# A nanobody against a helical face of a Cytophagales HTH domain-containing protein

Target, an HTH domain-containing protein from Cytophagales: MDFITYATRLEYLIDLARKDKIPSPHILGKKFECSERTVRRMINVLRDKGFVIKYDAKNQKYSCLKS

Starting nanobody (VHH): EVQLVESGGGLVQPGGSLTLSCAASGSGSRFPVMAWYRQAPGKKRELVAGIFGNLLERYMDSVKGRFTISRDNAKNSVYLQMNSLRAEDTAVYYCAAIRRESGKSIIYWGQGTLVTVSS

Computed backbone of the complex, before any changes:
Amino acid sequence: MDFITYATRLEYLIDLARKDKIPSPHILGKKFECSERTVRRMINVLRDKGFVIKYDAKNQKYSCLKS
Amino acid sequence: EVQLVESGGGLVQPGGSLTLSCAASGSGSRFPVMAWYRQAPGKKRELVAGIFGNLLERYMDSVKGRFTISRDNAKNSVYLQMNSLRAEDTAVYYCAAIRRESGKSIIYWGQGTLVTVSS
């Protein structure tokens, strides 16, 4: 994935995180035309940079703590 | 209207250094993503270095350890410090600024600045 595509997807995810609206990895995988594994890796990049993003496996839902 | 102005290109000897600068002007300083690309004659334009806020920096492999990207958000500017320059670094270097507008990612390009590395 080239840098511009990757960075713009991260920017999109950050906007969703701020609104507590990150959808499931399945939905993001379809939107980004990538695997769910790739989606989870992008979410982990945000976590590594200090975003507090939790995943509820029972409800397949992300929740984002406001800073 | 968004305008990107590059500067700092020129002729330099192998092993030398240059600093490229790019200032974005127009409708404010809201470019979360900025990058430097380069294009040598007969080659595809390629990413040299990119920066996304304070979250991510990426370098092409051949410039890692020699080039450093940085930004000054107050001046809406991006810089490329190029050290230990080699002949293969000869190219036109382009500044890029990227943001989302109306749900799409829009890329703005500068006019380019020539870097020539030659004895």
């Amino acid at each position: 994935m080239d840098f511009i595509t990757y960075a713009t997807r991260l920017e999109y995810l950050i906007d969703l995180a701020r609104k507590d609206k990150i959808p499931s990895p399945h939905i993001l995988g379809k939107k980004f035309e990538c695997s769910e594994r790739t989606v989870r890796r992008m979410i982990n990049v945000l976590r590594d940079k200090g975003f507090v993003i939790k995943y509820d496996a029972k409800n397949q839902k992300y929740s984002c703590l406001k800073s | 209207e968004v305008q990107l102005v590059e500067s700092g290109g020129g002729l330099v000897q192998p092993g030398g250094s240059l600093t490229l600068s790019c200032a974005a002007s127009g409708s404010g300083s809201r470019f979360p993503v900025m990058a430097w690309y380069r294009q040598a004659p007969g080659k595809k334009r390629e990413l040299v270095a990119g920066i996304f806020g304070n979250l991510l920096e990426r370098y092409m492999d051949s410039v890692k350890g020699r080039f450093t990207i940085s930004r000054d958000n107050a001046k809406n500017s991006v810089y490329l410090q190029m050290n230990s320059l080699r002949a293969e670094d000869t190219a036109v270097y382009y500044c890029a600024a990227i943001r989302r507008e109306s749900g799409k990612s829009i890329i703005y390009w500068g006019q380019g600045t020539l870097v020539t590395v030659s004895s």

The site was a largely helical surface where nonpolar target residues, including F3, I4, A7, L10 and I14, lay beside the charged E11 and K49. The nanobody, numbered sequentially along its chain, met it with all three CDR loops and with framework residues Y37 and L47.

All structures and binding outcomes were computed, not measured. Each mutant of the nanobody was made from, and compared with, the best design so far, called the baseline.

## 1. R100→K

R100, in CDR3, rested against target E11. R100→K was flagged as probably neutral for predicted affinity. The lysine only grazed target Y12, suggesting that the arginine's contact with E11 had contributed little.

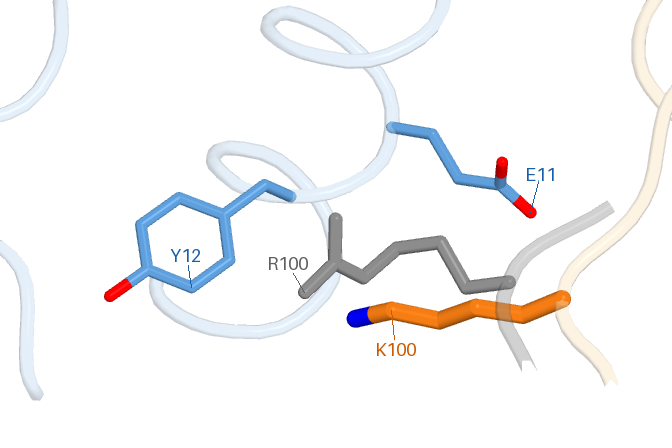
R100→K near target E11 and Y12, with the old side chain gray, the new one orange and target residues blue. Dashes in these pictures mark polar contacts in a single prediction; the discussion ignores those that don't recur across predictions.

## 2. A35→F

A35, in CDR1, had no steady target contact. With A35→F in place, the target was predicted to be engaged less well than by the baseline. No reliable pose emerged, though the ring may have been too large for the position.

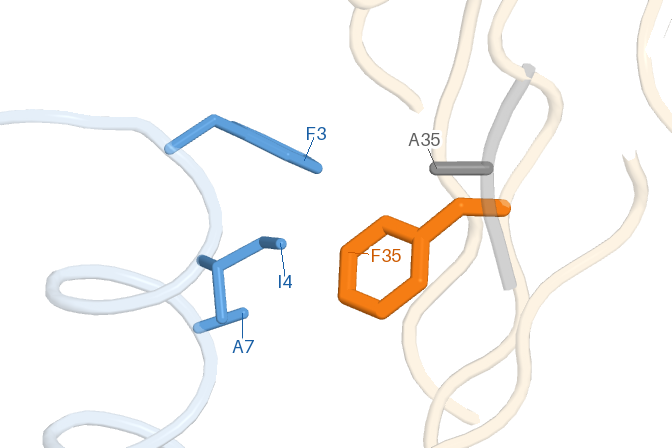
A35→F near target F3, I4 and A7.

## 3. R58→L

R58, in CDR2, lay against target F3. After R58→L, predicted affinity was lower, and the nanobody could not be placed with confidence. Leucine can cover an aromatic ring, so the arginine's polarity or reach may have mattered.

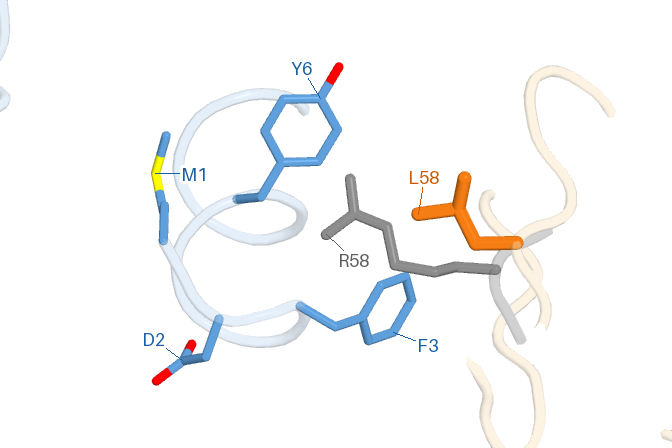
R58→L near target M1, D2, F3 and Y6.

## 4. F52→R

F52, in CDR2, covered target A7, L10, E11 and I14. F52→R greatly weakened modelled binding and left the pose uncertain. Burying a long, charged side chain on this mostly nonpolar patch probably cost more than pairing with E11 could repay.

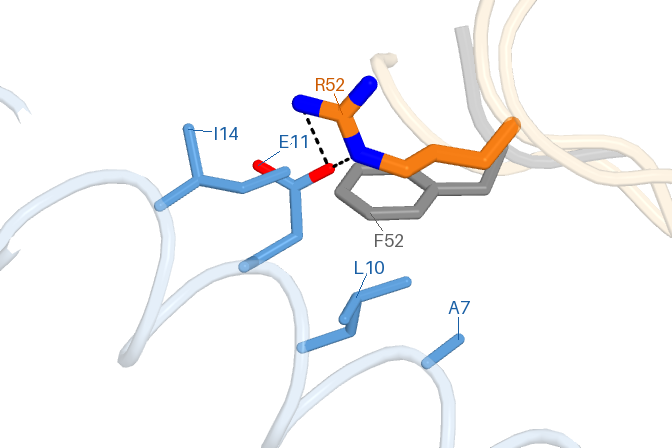
F52→R near target A7, L10, E11 and I14.

## 5. L55→D and R58→L

In CDR2, L55 touched target K49 and hydrogen-bonded to it through the backbone, while R58 met target F3. L55→D with R58→L appeared detrimental to predicted binding, and no dependable pose resulted. R58→L had been unfavorable alone, so the aspartate's effect remained unknown.

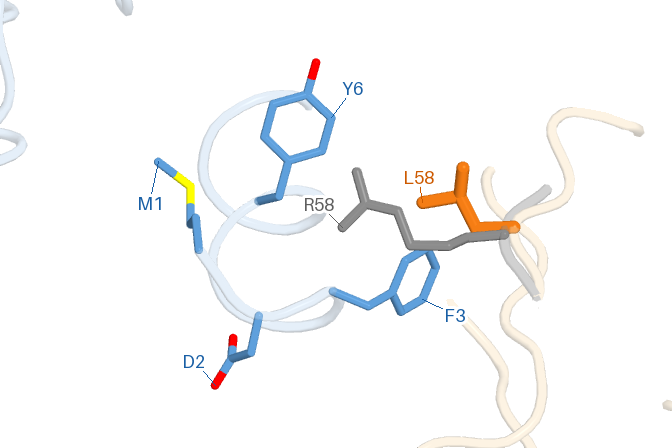
R58→L, with the mutant laid onto the earlier design's pose, near target M1, D2, F3 and Y6.

## 6. P32→N

P32, in CDR1, sat against target E11. The prediction flagged P32→N as making little difference to affinity. The asparagine only brushed E11, while binder A35 reached target F3 and binder I107 reached target I4, perhaps in compensation. The starting design remained the baseline.

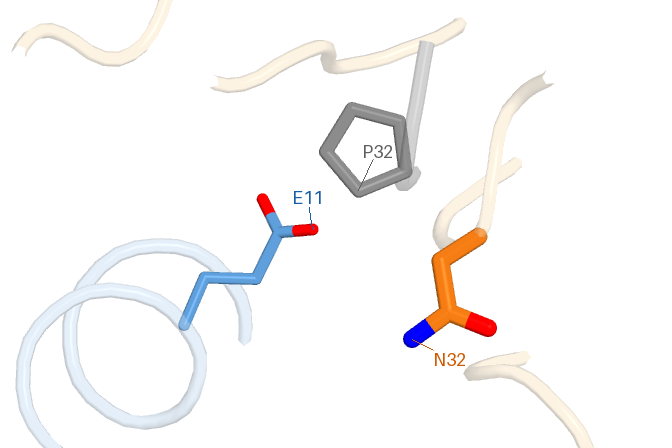
P32→N beside target E11.

## 7. L56→F

L56, in CDR2, contacted target F3 and Y6. With L56→F in place, modelled engagement was about as good as the baseline's, and the mutation was not kept. The ring held both contacts and added target L10, but binder I98 left target I4, possibly cancelling any gain.

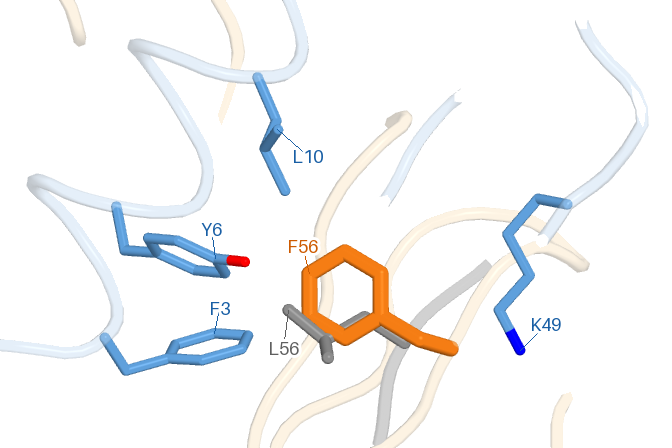
L56→F near target F3, Y6, L10 and K49.

## 8. A35→F and R58→N

Binder A35 lacked a steady partner, and R58 leaned on target F3. After A35→F and R58→N, computed affinity was lower, with no trustworthy pose. A35→F had already scored poorly alone, so the loss could not be assigned to the asparagine.

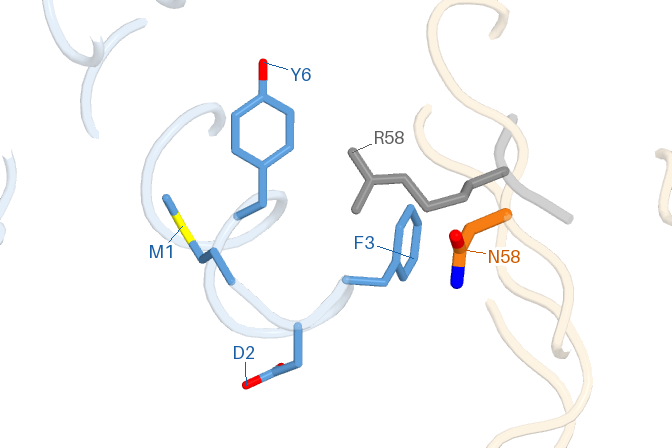
R58→N near target M1, D2, F3 and Y6.

## 9. R58→I

R58→I put a branched hydrocarbon in place of the arginine lying on target F3. It weakened predicted binding, and the pose was unresolved. Together with the leucine result, this suggested that a purely nonpolar side chain was ill suited to the surroundings of the target's N-terminus.

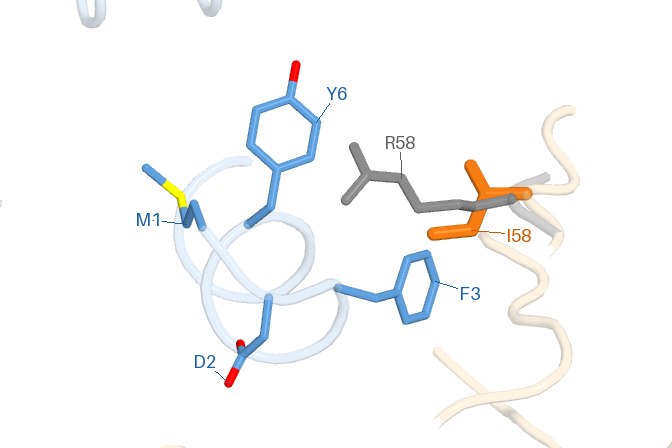
R58→I, with the mutant laid onto the earlier design's pose, near target M1, D2, F3 and Y6.

## 10. G50→V

G50, in CDR2, made only glancing contact with target F3. G50→V appeared severely detrimental to modelled binding. No pose could be trusted, but valine may have crowded F3 or strained a backbone shape that glycine allowed.

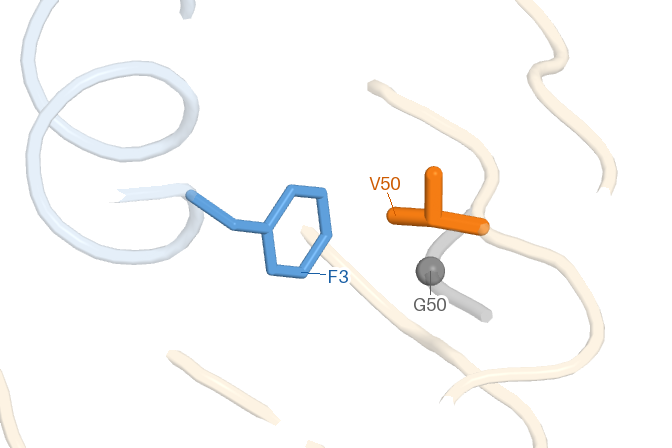
G50→V beside target F3.

## 11. F52→V and L56→F

Binder F52 spanned target A7, L10, E11 and I14, and binder L56 lay on target F3 and Y6. F52→V with L56→F was flagged for a predicted affinity gain, and this mutant became the baseline.

V52 retained only target A7 and E11, while F56 now occupied a patch formed by target L10, I14, V45 and K49. Binder L55, R58 and I107 gained packing against target F51, Y6 and I4, respectively, while binder Y37, L55 and R100 lost theirs against target I4, K49 and E11. Since L56→F alone had been neutral, the smaller valine plausibly freed room for the new ring. F52→V was not tested alone.

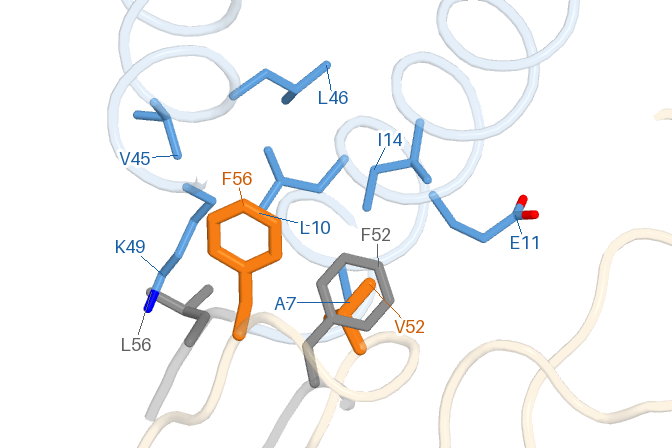
F52→V and L56→F near target A7, L10, E11, I14, V45 and K49.

## 12. G53→L

G53, in CDR2, had no consistent contact. With G53→L in place, the target was predicted to be engaged better than by the baseline, and the mutation was carried forward. The leucine settled on target I14, probably extending the nonpolar surface buried by the loop.

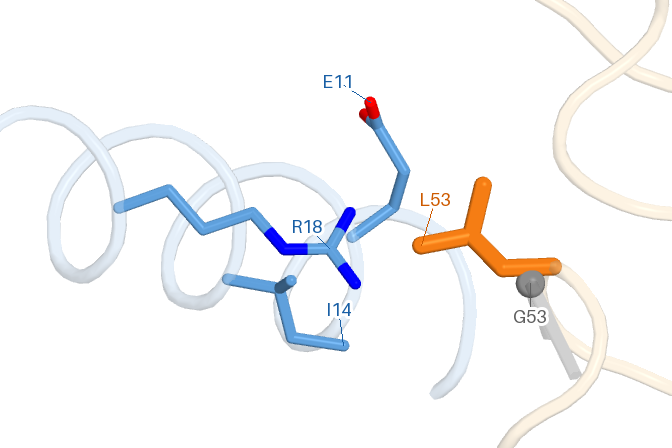
G53→L near target E11, I14 and R18.

## 13. I51→L and V52→H

In CDR2, I51 skimmed target F3, and V52 contacted target A7 and E11. After I51→L and V52→H, expected affinity was about the same, and the baseline stood.

L51 stayed marginal, while H52 hydrogen-bonded to target E11. Binder A35, Y37 and L55 gained contact with target F3, I4 and L10, respectively. However, binder L53 and L55 left target I14, and the backbone bond to target K49 disappeared. The gains and losses seemingly balanced.

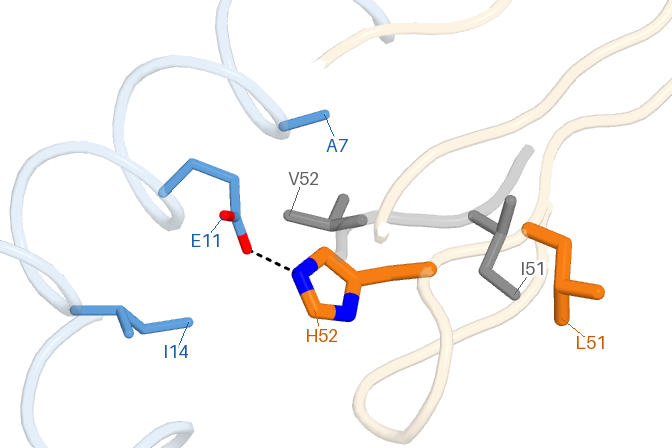
V52→H and I51→L with target A7, E11 and I14.

## 14. F56→N and R100→T

Binder F56 lay among target L10, I14, V45 and K49, whereas R100 only grazed target E11 and Y12. F56→N with R100→T sharply weakened predicted binding. N56 kept just L10, and T100 scarcely reached target T8. Uncovering the nonpolar patch was the likelier cause, although neither mutation was isolated.

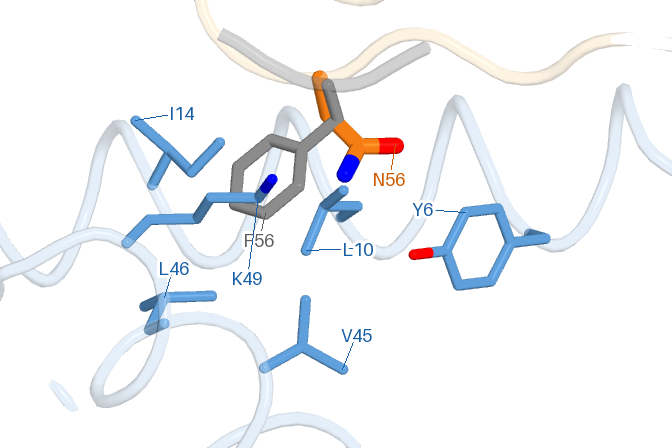
F56→N near target L10, I14, V45 and K49.

## 15. A35→Q and R100→W

Binder A35 lightly touched target F3, as R100 did target E11 and Y12. A35→Q with R100→W appeared strongly detrimental to computed binding, and gave no reliable pose. Crowding at position 35 would fit the A35→F result, but the tryptophan could also have been responsible.

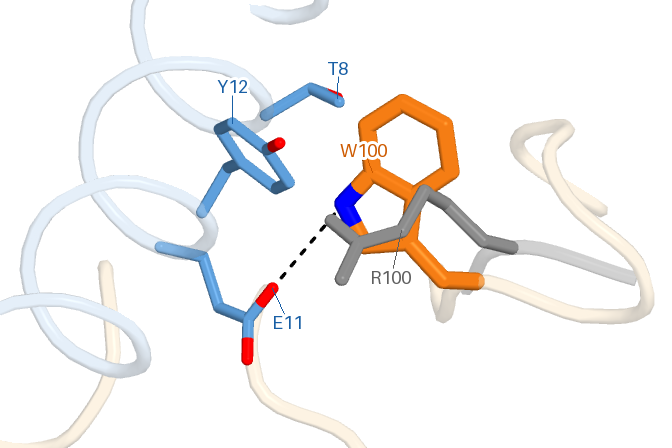
R100→W near target T8, E11 and Y12.

## 16. L53→N and R58→G

Binder L53 covered target I14, and R58 lay along target F3 and Y6. L53→N with R58→G was flagged for a predicted loss of affinity. N53 merely brushed target E11, I14 and R18, and G58 made no steady contact. Lost packing at either position could have explained the decline.

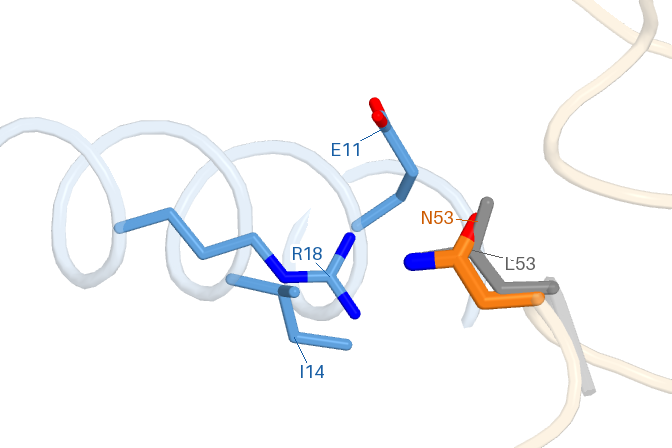
L53→N near target E11, I14 and R18.

## 17. I51→P and I98→V

Binder I51 hardly reached target F3, while I98, in CDR3, pressed on target I4. With I51→P and I98→V in place, modelled engagement was far worse than the baseline's, and the pose was uncertain. Proline may have distorted the strand entering CDR2, or the shorter valine may have loosened the hold on I4.

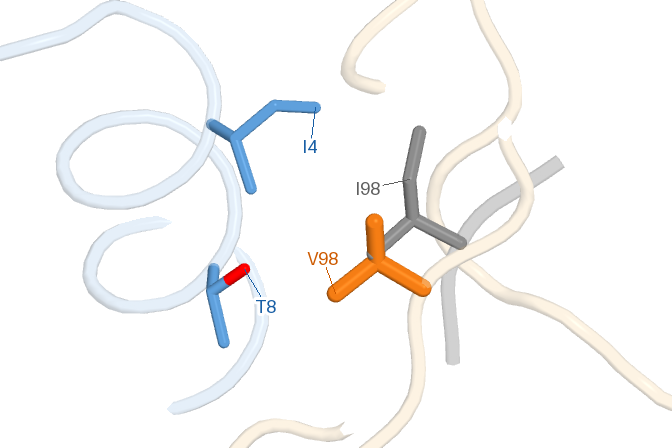
I98→V near target I4 and T8.

## 18. P32→G

Binder P32 still rested on target E11. After P32→G, predicted affinity was higher, and the mutant became the baseline.

The G32 backbone hydrogen-bonded to E11, and binder V33, A35 and L55 gained packing against target E11, F3 and K49, respectively. Replacing proline frees a backbone NH, but asparagine had brought no gain in the starting design. Glycine's flexibility, or the intervening CDR2 changes, may have let the loop adopt the necessary geometry.

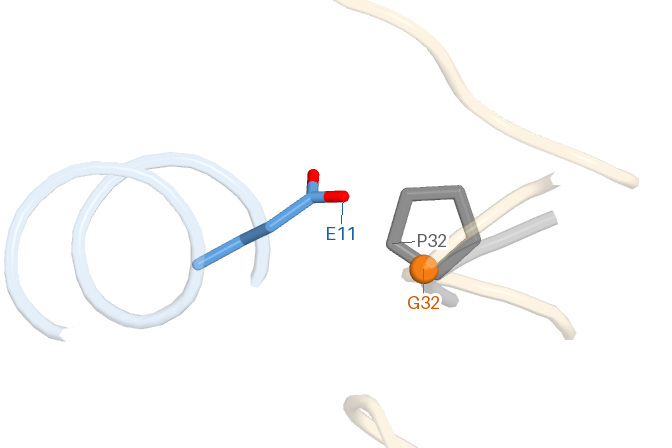
P32→G beside target E11.

## 19. R58→N

Binder R58 now hydrogen-bonded to the backbone of target M1 and lay against target F3 and Y6. R58→N left predicted binding essentially unchanged and was not adopted. The asparagine kept only the F3 contact. Polarity may therefore have mattered more than length or charge, although leucine and isoleucine were tested on an earlier baseline.

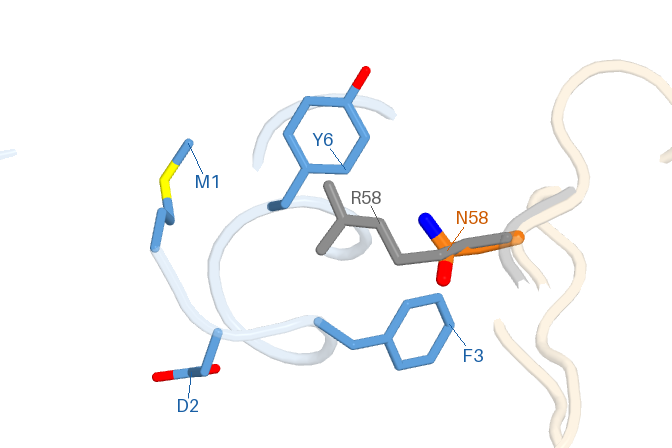
R58→N near target M1, D2, F3 and Y6.

## The resulting design and the target's preferences

The best design was mutant 18, carrying P32→G, F52→V, G53→L and L56→F. Its predicted binding was far better than the starting nanobody's, and its interface was modelled with moderate confidence.

Final nanobody: EVQLVESGGGLVQPGGSLTLSCAASGSGSRFGVMAWYRQAPGKKRELVAGIVLNLFERYMDSVKGRFTISRDNAKNSVYLQMNSLRAEDTAVYYCAAIRRESGKSIIYWGQGTLVTVSS

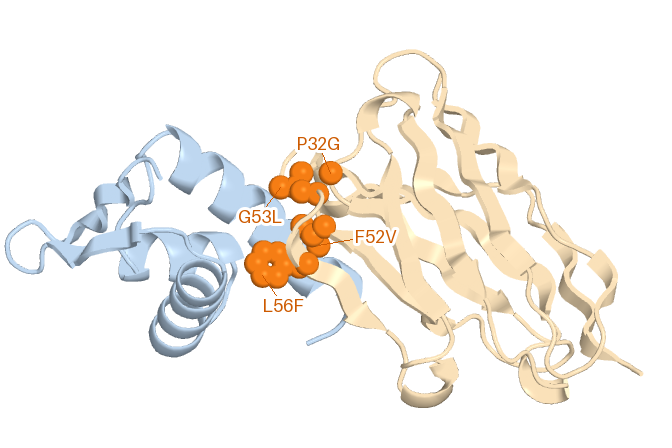
The final complex, with the target pale blue, the binder pale orange and side chains that differ from the start as orange spheres.

The predictions favored a binder whose CDR2 covered the nonpolar patch around target L10, I14 and V45, using an aromatic ring at 56, a compact valine at 52 and leucine at 53. Histidine at 52 was tolerated alongside I51→L. Backbone hydrogen bonds from binder G32 and L55 served target E11 and K49. Binder V33, A35, L47 and R58 surrounded target F3, with a polar side chain apparently preferred at 58, while binder I98 and I107 covered target I4.

The predictions disfavored added bulk at binder positions 35 and 50, arginine at 52 and branched hydrocarbons at 58. Asparagine at 53 or 56 and proline at 51 were also suspect, though only on the evidence of double mutants.